Refining a nanobody against a bacterial phosphotransferase

Our target was a phosphotransferase from Gammaproteobacteria, or possibly one domain of it, with this sequence: MCLLEAVLAWDEQTIRCTTDSHRDPRNPLRSDERLSALHLCEYGAQAMAVHGGLLARLEHGGTAAPGMLAALREVEFAVERIDDIEGPLTVVAHKKIVGPTGWLYEFEVAAGARWLARGRVSVIRP

The binder was a nanobody, which started as: QVQLVESGGGLVQAGGSLRLSCAASESISKFLAVGWFRQAPGPEREFVATINSNERGTYYRNSVKGRFTISRDNAKNTVYLQMNNMKPEDTAVYYCAALTIKFGGEPEFKFYWGQGTQVTVSS

The predicted pose of the binder on its target:
């Protein structure tokens, strides 16, 4: 299930994506018509996966195997639910280089200037 | 469907310059990225440079940074690669490529490729 709808910008280190899927009443992550802010971790992880997939395809001439997610860490939320947040979400992932066998992404999710979540995702190269 | 047509290839002396053009049959702003790959004799195309959908984001292979500049003209649906201070190792067939992403189920990437244009750098 892809929660993102478009890529707004990217470079070697960063990707910025956008979506309105949090307001879609058919969103399968809803429970009792509400969408928990905990699902913003999946938004962050998907932005990272898009960025990693994009870079890998460029580096390997149009083909690539994706990296492996290892852990979510240091996740913080400013809200408890997101189904009622107006306007699109912006999901930003920043690639960091940590070591030879893997790397770290930091992600942030916002609605306009309103910060909603941030966290870190570790990736291991298989 | 999507057509990409390269031009500007040819023979150049080491240290010289060439400018490649890639004309697209559709608006280049609709692609996630448009850019250049190259293939010397050998099995794989290697990445050279891309310019993303907002034209302020560029991404270069390390070996061409500072020597090559990618740019675009949205009104002409054309992407350019300015290649300066060229070296014999830049000799290759250069391909224009456009990359799309489709969201829905899993994210799906698709490349569209041009026919290629030969660039030869003599020592």
């Amino acid at each position: 299930m892809c929660l993102l709808e478009a890529v707004l910008a990217w470079d070697e280190q960063t990707i910025r994506c956008t979506t309105d899927s949090h307001r879609d009443p058919r969103n399968p992550l809803r429970s009792d018509e509400r969408l928990s802010a905990l699902h913003l971790c999946e938004y962050g992880a998907q932005a990272m996966a898009v960025h990693g997939g994009l870079l890998a395809r460029l580096e390997h001439g149009g083909t690539a195997a994706p990296g492996m997610l290892a852990a979510l860490r240091e996740v913080e939320f400013a809200v408890e639910r997101i189904d009622d947040i107006e306007g699109p979400l912006t999901v930003v992932a920043h690639k960091k280089i940590v070591g030879p066998t893997g790397w770290l992404y930091e992600f942030e999710v916002a609605a306009g200037a309103r910060w909603l979540a941030r966290g870190r995702v570790s990736v291991i190269r298989p | 469907q999507v057509q990409l047509v390269e031009s500007g290839g040819g023979l150049v002396q080491a240290g010289g310059s060439l400018r490649l053009s890639c004309a697209a049959s559709e608006s280049i702003s609709k692609f996630l990225a448009v850019g250049w790959f190259r293939q010397a004799p050998g099995p794989e195309r290697e990445f050279v440079a891309t310019i993303n959908s907002n034209e302020r984001g560029t991404y270069y292979r390390n070996s061409v940074k500072g020597r090559f500049t990618i740019s675009r003209d949205n009104a002409k649906n054309t992407v350019y690669l300015q290649m300066n201070n060229m070296k014999p190792e830049d000799t290759a067939v250069y391909y224009c490529a456009a990359l799309t992403i489709k969201f829905g189920g899993e994210p799906e990437f698709k490349f569209y490729w041009g026919q290629g244009t030969q660039v030869t750098v003599s020592s």

The site on the target combined an N-terminal loop and strand, from Met1 to Glu12, with a helical surface carrying Val50, Leu54, Arg57 and Leu58, followed by Gly61 and Gly62. Numbering here is sequential along each chain, with no antibody scheme applied.

At the start, the nanobody's CDR1 and CDR2 gathered around target Trp10, its CDR3 spanned the N-terminal stretch and the helix, and its framework residues Phe37 and Phe47 met target Leu58. Every structure and every verdict on binding came from prediction, with nothing measured. Each round was compared with the best design so far, which I'll call the reference.

Round one was N52Y/Y59N/G104M. Binder Asn52 had rested against target Trp10 and hydrogen-bonded to its backbone, Tyr59 had covered target Trp10, Glu12, Leu55 and Leu58, and Gly104 had grazed target Cys2. Predicted binding moved downward. The new Tyr52 met target Trp10 and Asp11 without the hydrogen bond, Asn59 only brushed target Glu12, and Met104 found no steady partner. Losing both the bond and a broad aromatic surface probably outweighed small gains elsewhere.

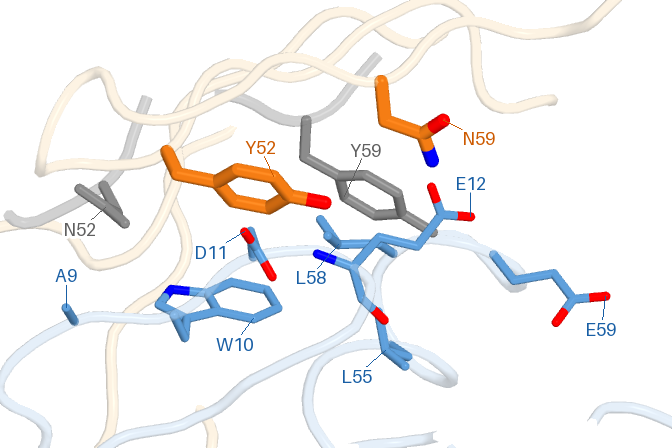
N52Y/Y59N near target Trp10, Glu12 and Leu58, with old side chains gray, new ones orange and target residues blue. Only one of the repeated predictions is pictured each time, with dashes for its possible hydrogen bonds; only those that persist from model to model count as bonds in the text.

Round two was I101L/F103G/F111W, all in CDR3. Ile101 had touched target Val50, Phe103 had lain across target Cys2 and Leu4 through Val7, and Phe111 had met target Arg57 and Gly62. Predicted affinity stood far below the reference's. The variant could not be placed reliably, so its contacts were unknown, though removing the ring at 103 was a plausible cause.

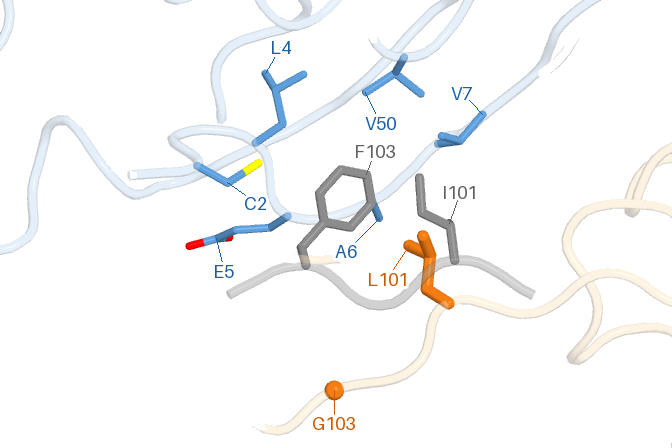
F103G/I101L, laid onto the earlier pose, beside target Cys2, Leu4 through Val7, and Val50.

Round three, E106G, replaced a binder glutamate that only skimmed target Met1. Computed affinity was classed as essentially unaltered. The glycine skimmed target Cys2 instead, and binder Gly105 lost its backbone hydrogen bond to that cysteine, suggesting that neither the acid nor the bond mattered much.

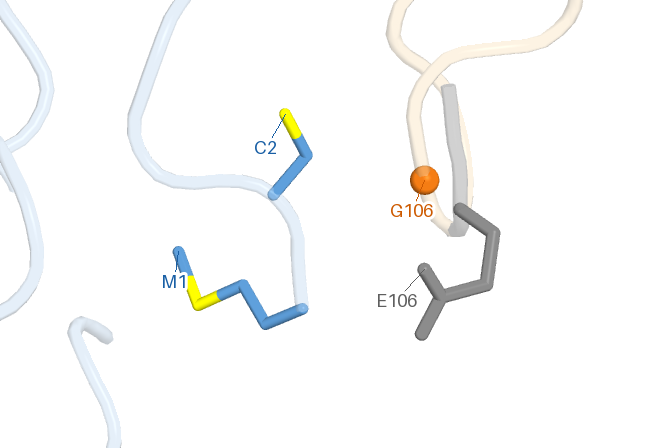
E106G beside target Met1 and Cys2.

Round four was N52W/F103W/F111N, at the binder residues holding target Trp10, the N-terminal stretch and Arg57, respectively. Modelled binding was far worse than the reference's, and no dependable pose emerged. The tryptophans may have been too bulky, or the asparagine too small and polar, but their effects could not be separated.

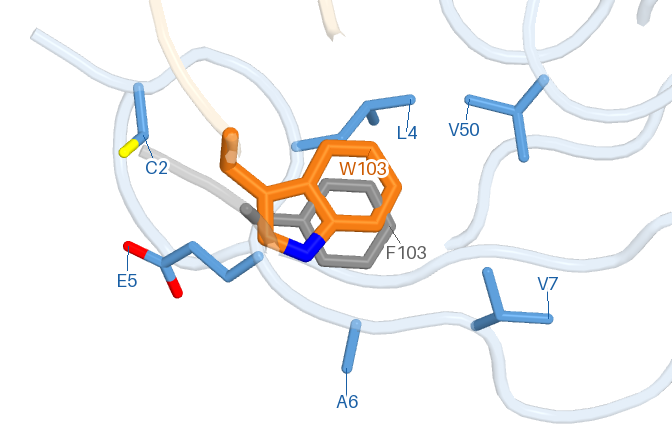
F103W with target Cys2, Leu4 through Val7, and Val50.

Round five, G105F, put a ring on the binder glycine whose backbone bonded to target Cys2. Predicted binding showed no real shift. Phe105 kept that hydrogen bond and added one to target Met1, but both ran between backbones, so the ring itself apparently contributed little.

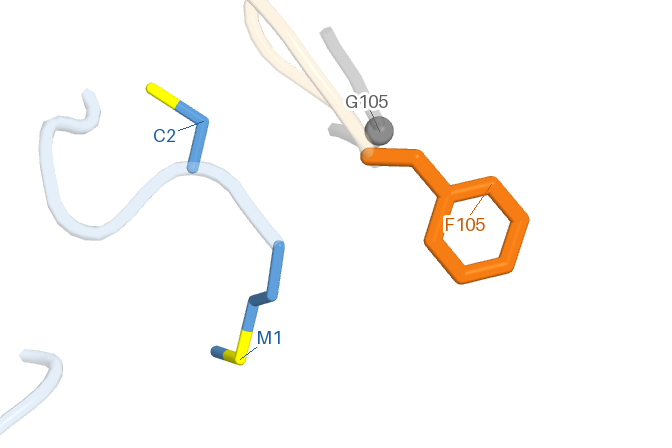
G105F beside target Met1 and Cys2.

Round six was P107I, at a CDR3 proline that sat against target Cys2 and Val50. Predicted affinity stood above the reference's, and this design replaced the starting one as the reference. Ile107 kept both partners, while binder Phe103 gained target Val50 and the backbone bond from binder Gly105 disappeared. A branched hydrophobic side chain, free of proline's backbone constraint, may have let the loop settle more snugly against the helix.

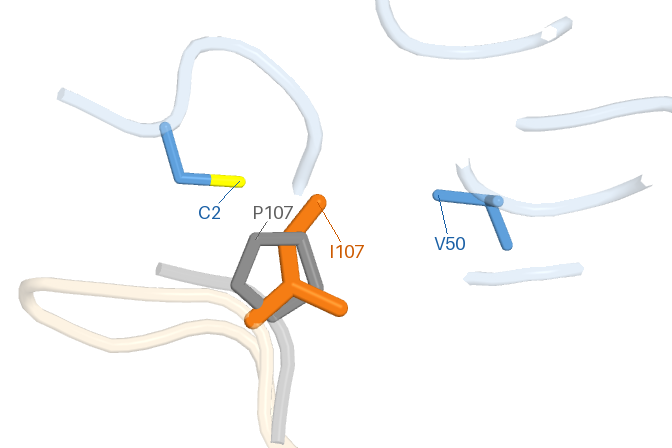
P107I with target Cys2 and Val50.

Round seven tried E106G on this new background, where the binder's glutamate had no steady contact. Computed affinity counted as unchanged. The glycine just reached target Cys2, consistent with a position on the fringe of the interface.

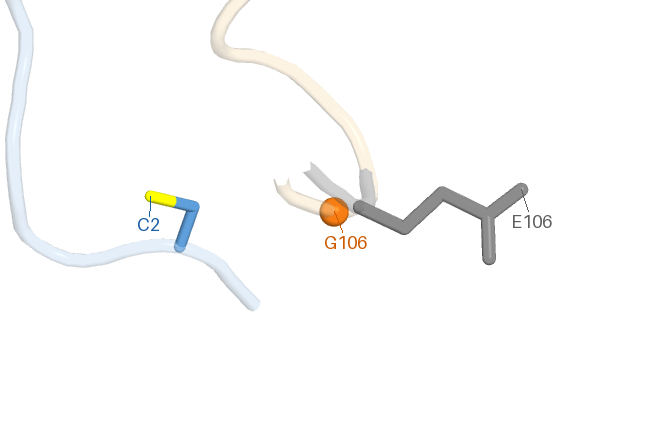
E106G beside target Cys2.

Round eight, E55S, changed a CDR2 glutamate that had no lasting partner on the target. Modelled binding was on par with the reference's. The serine brushed target Ala9, probably too lightly to matter.

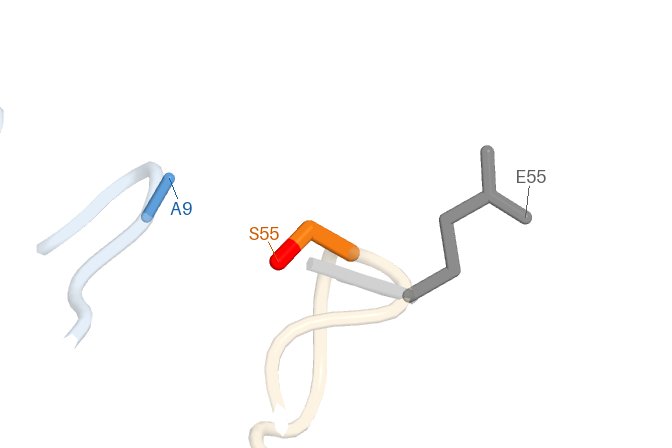
E55S near target Ala9, with the old binder laid onto the new pose.

Round nine was L32F/I101N/G105N. In CDR1, Leu32 had nestled against target Val7, Trp10 and Leu54, with a backbone hydrogen bond to Trp10. Binder Ile101 had met target Val50, and Gly105 had grazed target Met1 and Cys2. Predicted binding went sharply downward, and the binder could not be positioned with confidence. Crowding between strand and helix at 32, or a polar amide facing the target's valine at 101, could have been responsible.

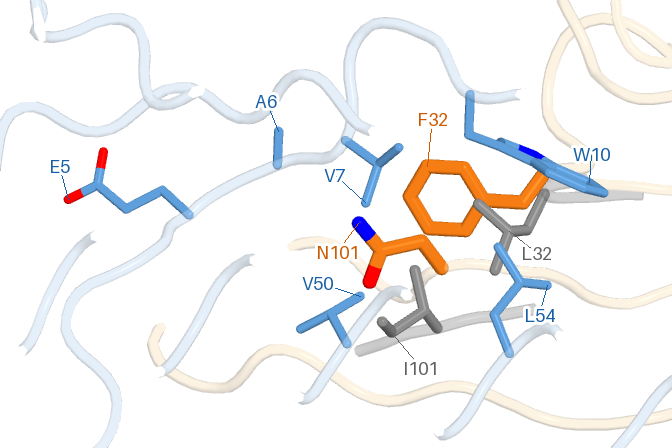
L32F/I101N, laid onto the earlier pose, near target Val7, Trp10, Val50 and Leu54.

Round ten was I101F/F103L/F111L. Binder Ile101 and Phe103 had shared target Val50, with Phe103 also covering the N-terminal stretch, and Phe111 had leaned on target Arg57. Expected affinity stood far below the reference's. Without a trustworthy pose, I can only suggest that shrinking two rings while adding another spoiled the fit of CDR3.

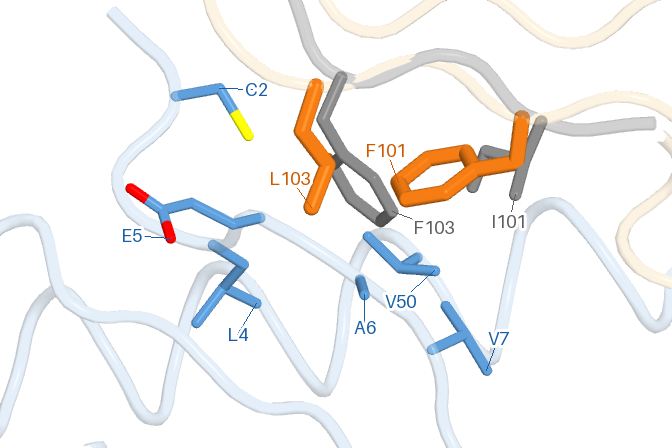
F103L/I101F with target Cys2, Leu4 through Val7, and Val50.

Round eleven was L32I/N54S/L99I. Binder Leu32 had contacted target Val7, Trp10 and Leu54, Asn54 had rested on target Ala9, and Leu99 had skimmed target Leu54 and Leu58. Computed affinity was classed as improved, and all three changes joined P107I in the reference.

Binder Ile32 kept the backbone bond to target Trp10 but packed only against Leu54. Ser54 lightly touched target Leu8 and Ala9, and Ile99 behaved much as the leucine had. Elsewhere, binder Phe111 gained target Leu58, while Ile101 lost target Val50. The binder may have reseated subtly, but these contacts did not explain the gain or single out one change.

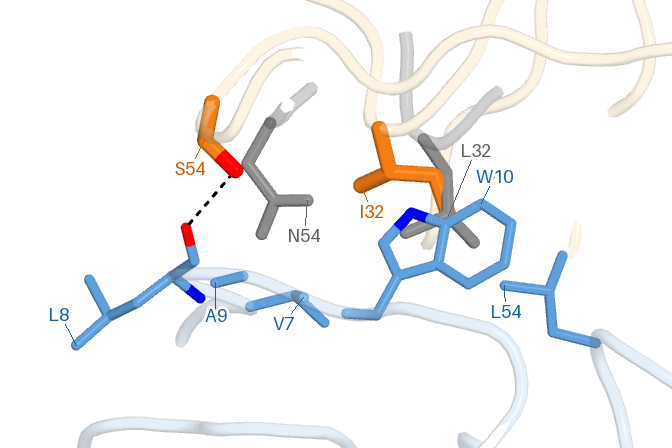
L32I/N54S near target Val7 through Trp10 and Leu54.

Round twelve was R56G/T100R/F103L. Binder Arg56 and Thr100 had no stable contacts, whereas Phe103 bridged the target's N-terminal stretch and Val50. Modelled binding was worse than the reference's. Positions 56 and 100 stayed unengaged, and Leu103 lost target Val7 and Val50. Its smaller surface was the likeliest cause, although the other changes could have affected loop shape.

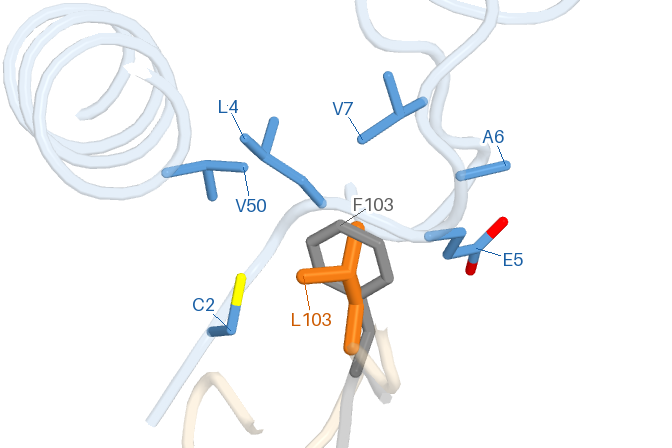
F103L with target Cys2, Leu4 through Val7, and Val50.

Round thirteen, G104R, replaced the binder glycine that grazed target Cys2. Predicted binding moved in neither direction. Arg104 found no steady partner, which probably explained the indifference. Hydrogen bonds appeared from binder Arg45 and Gly105 to the backbones of target Gly61 and Cys2, without evident benefit.

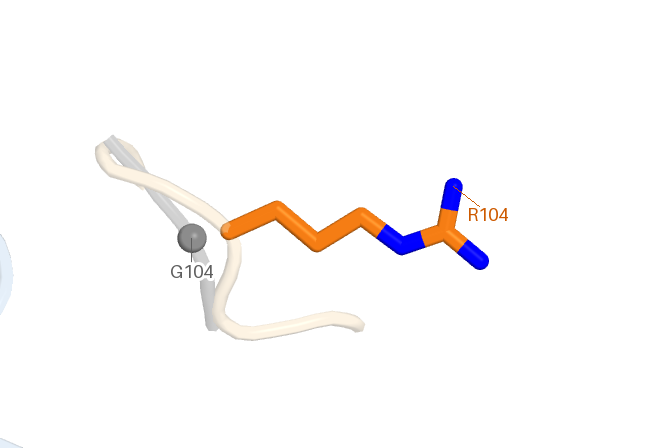
G104R, with no target residue close enough to be drawn.

Round fourteen was G57S, at a CDR2 glycine with no regular target contact. Expected affinity stood level with the reference's. The serine just reached target Trp10 and Asp11, so there seemed to be room for it but little to gain.

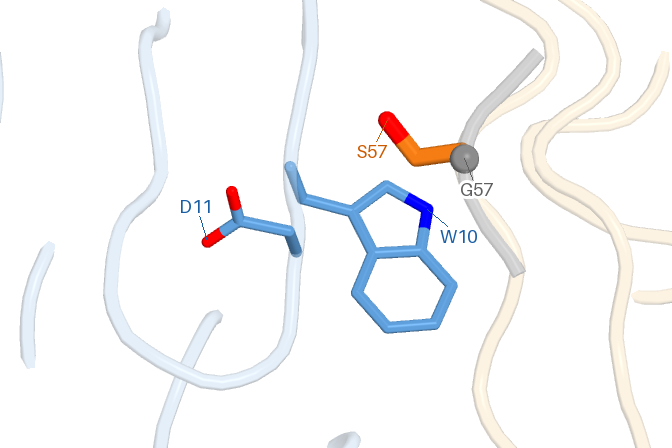
G57S near target Trp10 and Asp11.

Round fifteen was I32L/G104M/F111L. Binder Ile32 had engaged target Trp10 and Leu54, Gly104 had brushed target Cys2, and Phe111 had covered target Arg57, Leu58 and Gly62. Computed affinity was classed as compromised. Leu32 regained its packing against target Val7 and Trp10, Met104 had no steady contact, and Leu111 kept only target Gly62. A weaker hold on the end of the helix was a likely cause, though undoing Ile32 may have contributed.

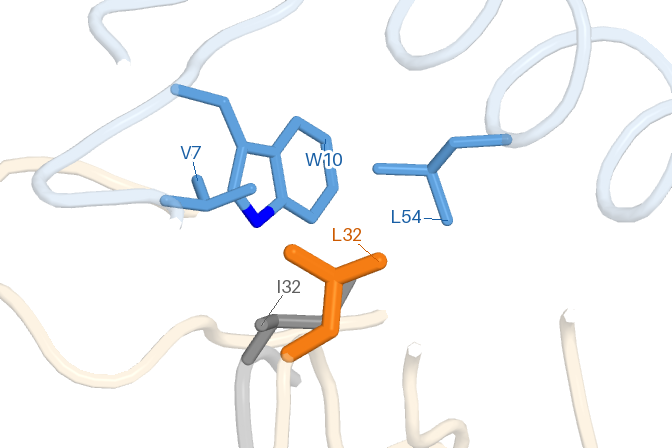
I32L with target Val7, Trp10 and Leu54.

Round sixteen was I99L/F103L/F111Y. Binder Ile99 had skimmed target Leu54 and Leu58, while the two phenylalanines held the target's N-terminal stretch and the end of its helix. Modelled binding was far worse than the reference's. Leu99 grazed only target Leu54, and Leu103 again lost target Val7 and Val50. Tyr111 stayed against target Arg57 and hydrogen-bonded to its backbone, but gave up Leu58 and Gly62. The new bond apparently could not repay lost packing at both places.

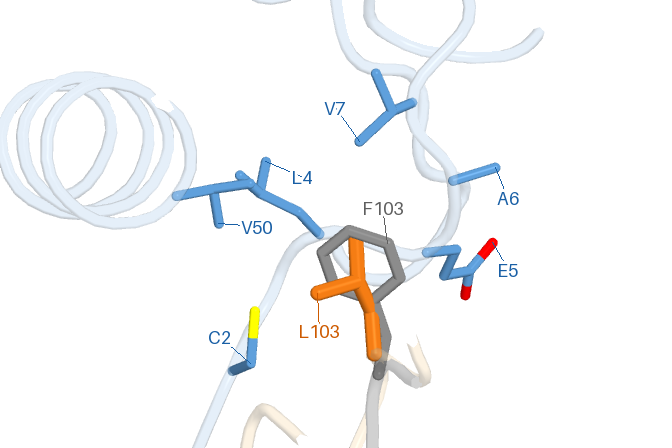
F103L beside target Cys2, Leu4 through Val7, and Val50.

Round seventeen was A33V/N52S/G105D. Binder Ala33 and Asn52 had both lain against target Trp10, the asparagine also bonding to its backbone, and Gly105 had brushed target Met1 and Cys2. Predicted binding turned steeply downward. Val33 and Ser52 still touched the tryptophan, but the hydrogen bond was gone and binder Ile32 shifted from target Leu54 to Val7. Asp105 remained peripheral. Serine was perhaps too short to make the bond, and the bulkier valine may have displaced CDR1.

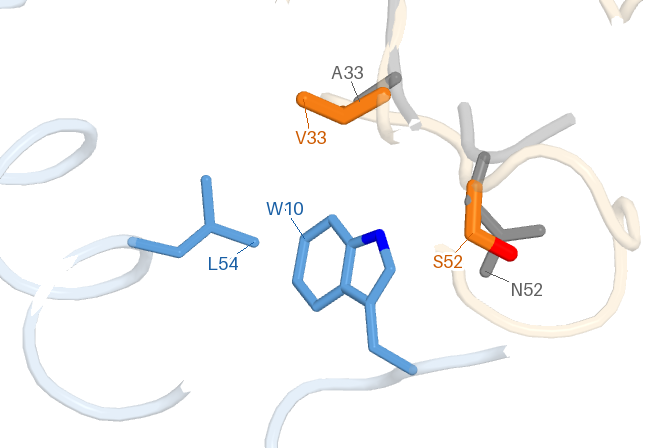
A33V/N52S with target Trp10 and Leu54.

Round eighteen was E55D/F103L/G104R. Binder Glu55 had been unengaged, Phe103 had spanned the target's N-terminal stretch and Val50, and Gly104 had grazed target Cys2. Expected affinity stood below the reference's. Asp55 skimmed target Ala9 and Trp10, and Arg104 formed a salt bridge with target Glu5. Leu103 kept target Val50 this time but still lost Val7, suggesting that the ring's reach along the strand mattered more than an added charge pair.

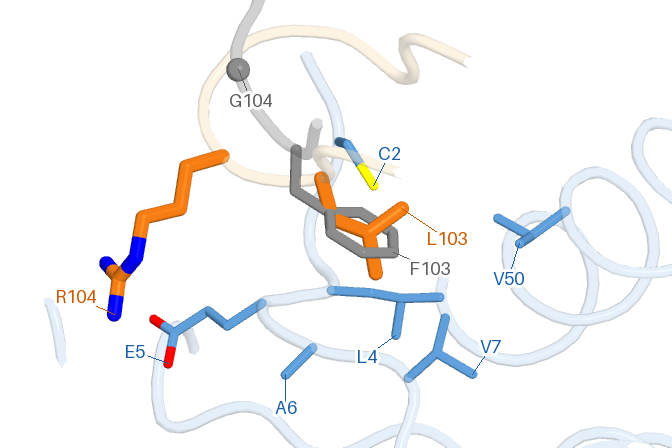
F103L/G104R near target Cys2, Glu5, Val7 and Val50.

The best design overall was therefore the one from round eleven, carrying L32I/N54S/L99I/P107I. It was predicted to bind far better than the start, with a confidently modelled interface, and its sequence was: QVQLVESGGGLVQAGGSLRLSCAASESISKFIAVGWFRQAPGPEREFVATINSSERGTYYRNSVKGRFTISRDNAKNTVYLQMNNMKPEDTAVYYCAAITIKFGGEIEFKFYWGQGTQVTVSS

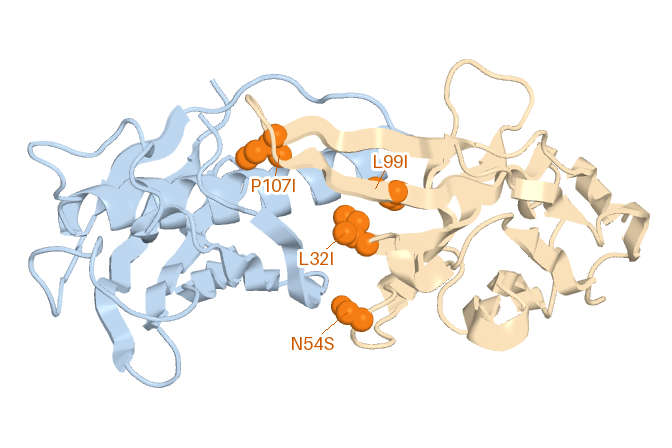
The whole final complex, with the target pale blue, the binder pale orange and side chains that differ from the start as orange spheres.

So what did this target want from a binder? The predictions favored close, mostly hydrophobic packing across strand and helix. They favored phenylalanine at binder position 103, reaching from target Cys2 to Val7 and Val50, and at 111, over target Arg57, Leu58 and Gly62. Around target Trp10, they favored a small Ala33 and a hydrogen-bonding Asn52 on the binder. Every variant that replaced one of these fared worse, although always with other changes alongside.

Isoleucine at binder position 107, against target Cys2 and Val50, was the only predicted gain traced to a single change, while Ile32, Ser54 and Ile99 were favored as a group. Binder Tyr59, Phe37, Phe47 and Phe109 completed the aromatic cover of the helix, though those three phenylalanines were never varied.

The predictions argued against trading those rings at 103 and 111 for leucine, giving up the bond from Asn52, or expecting a new polar contact to make up for lost packing. They also suggested caution at binder Ile101, since no variant that changed it could be placed reliably. Single changes at binder positions 55, 57 and 104 through 106 were tolerated, but brought no predicted gain.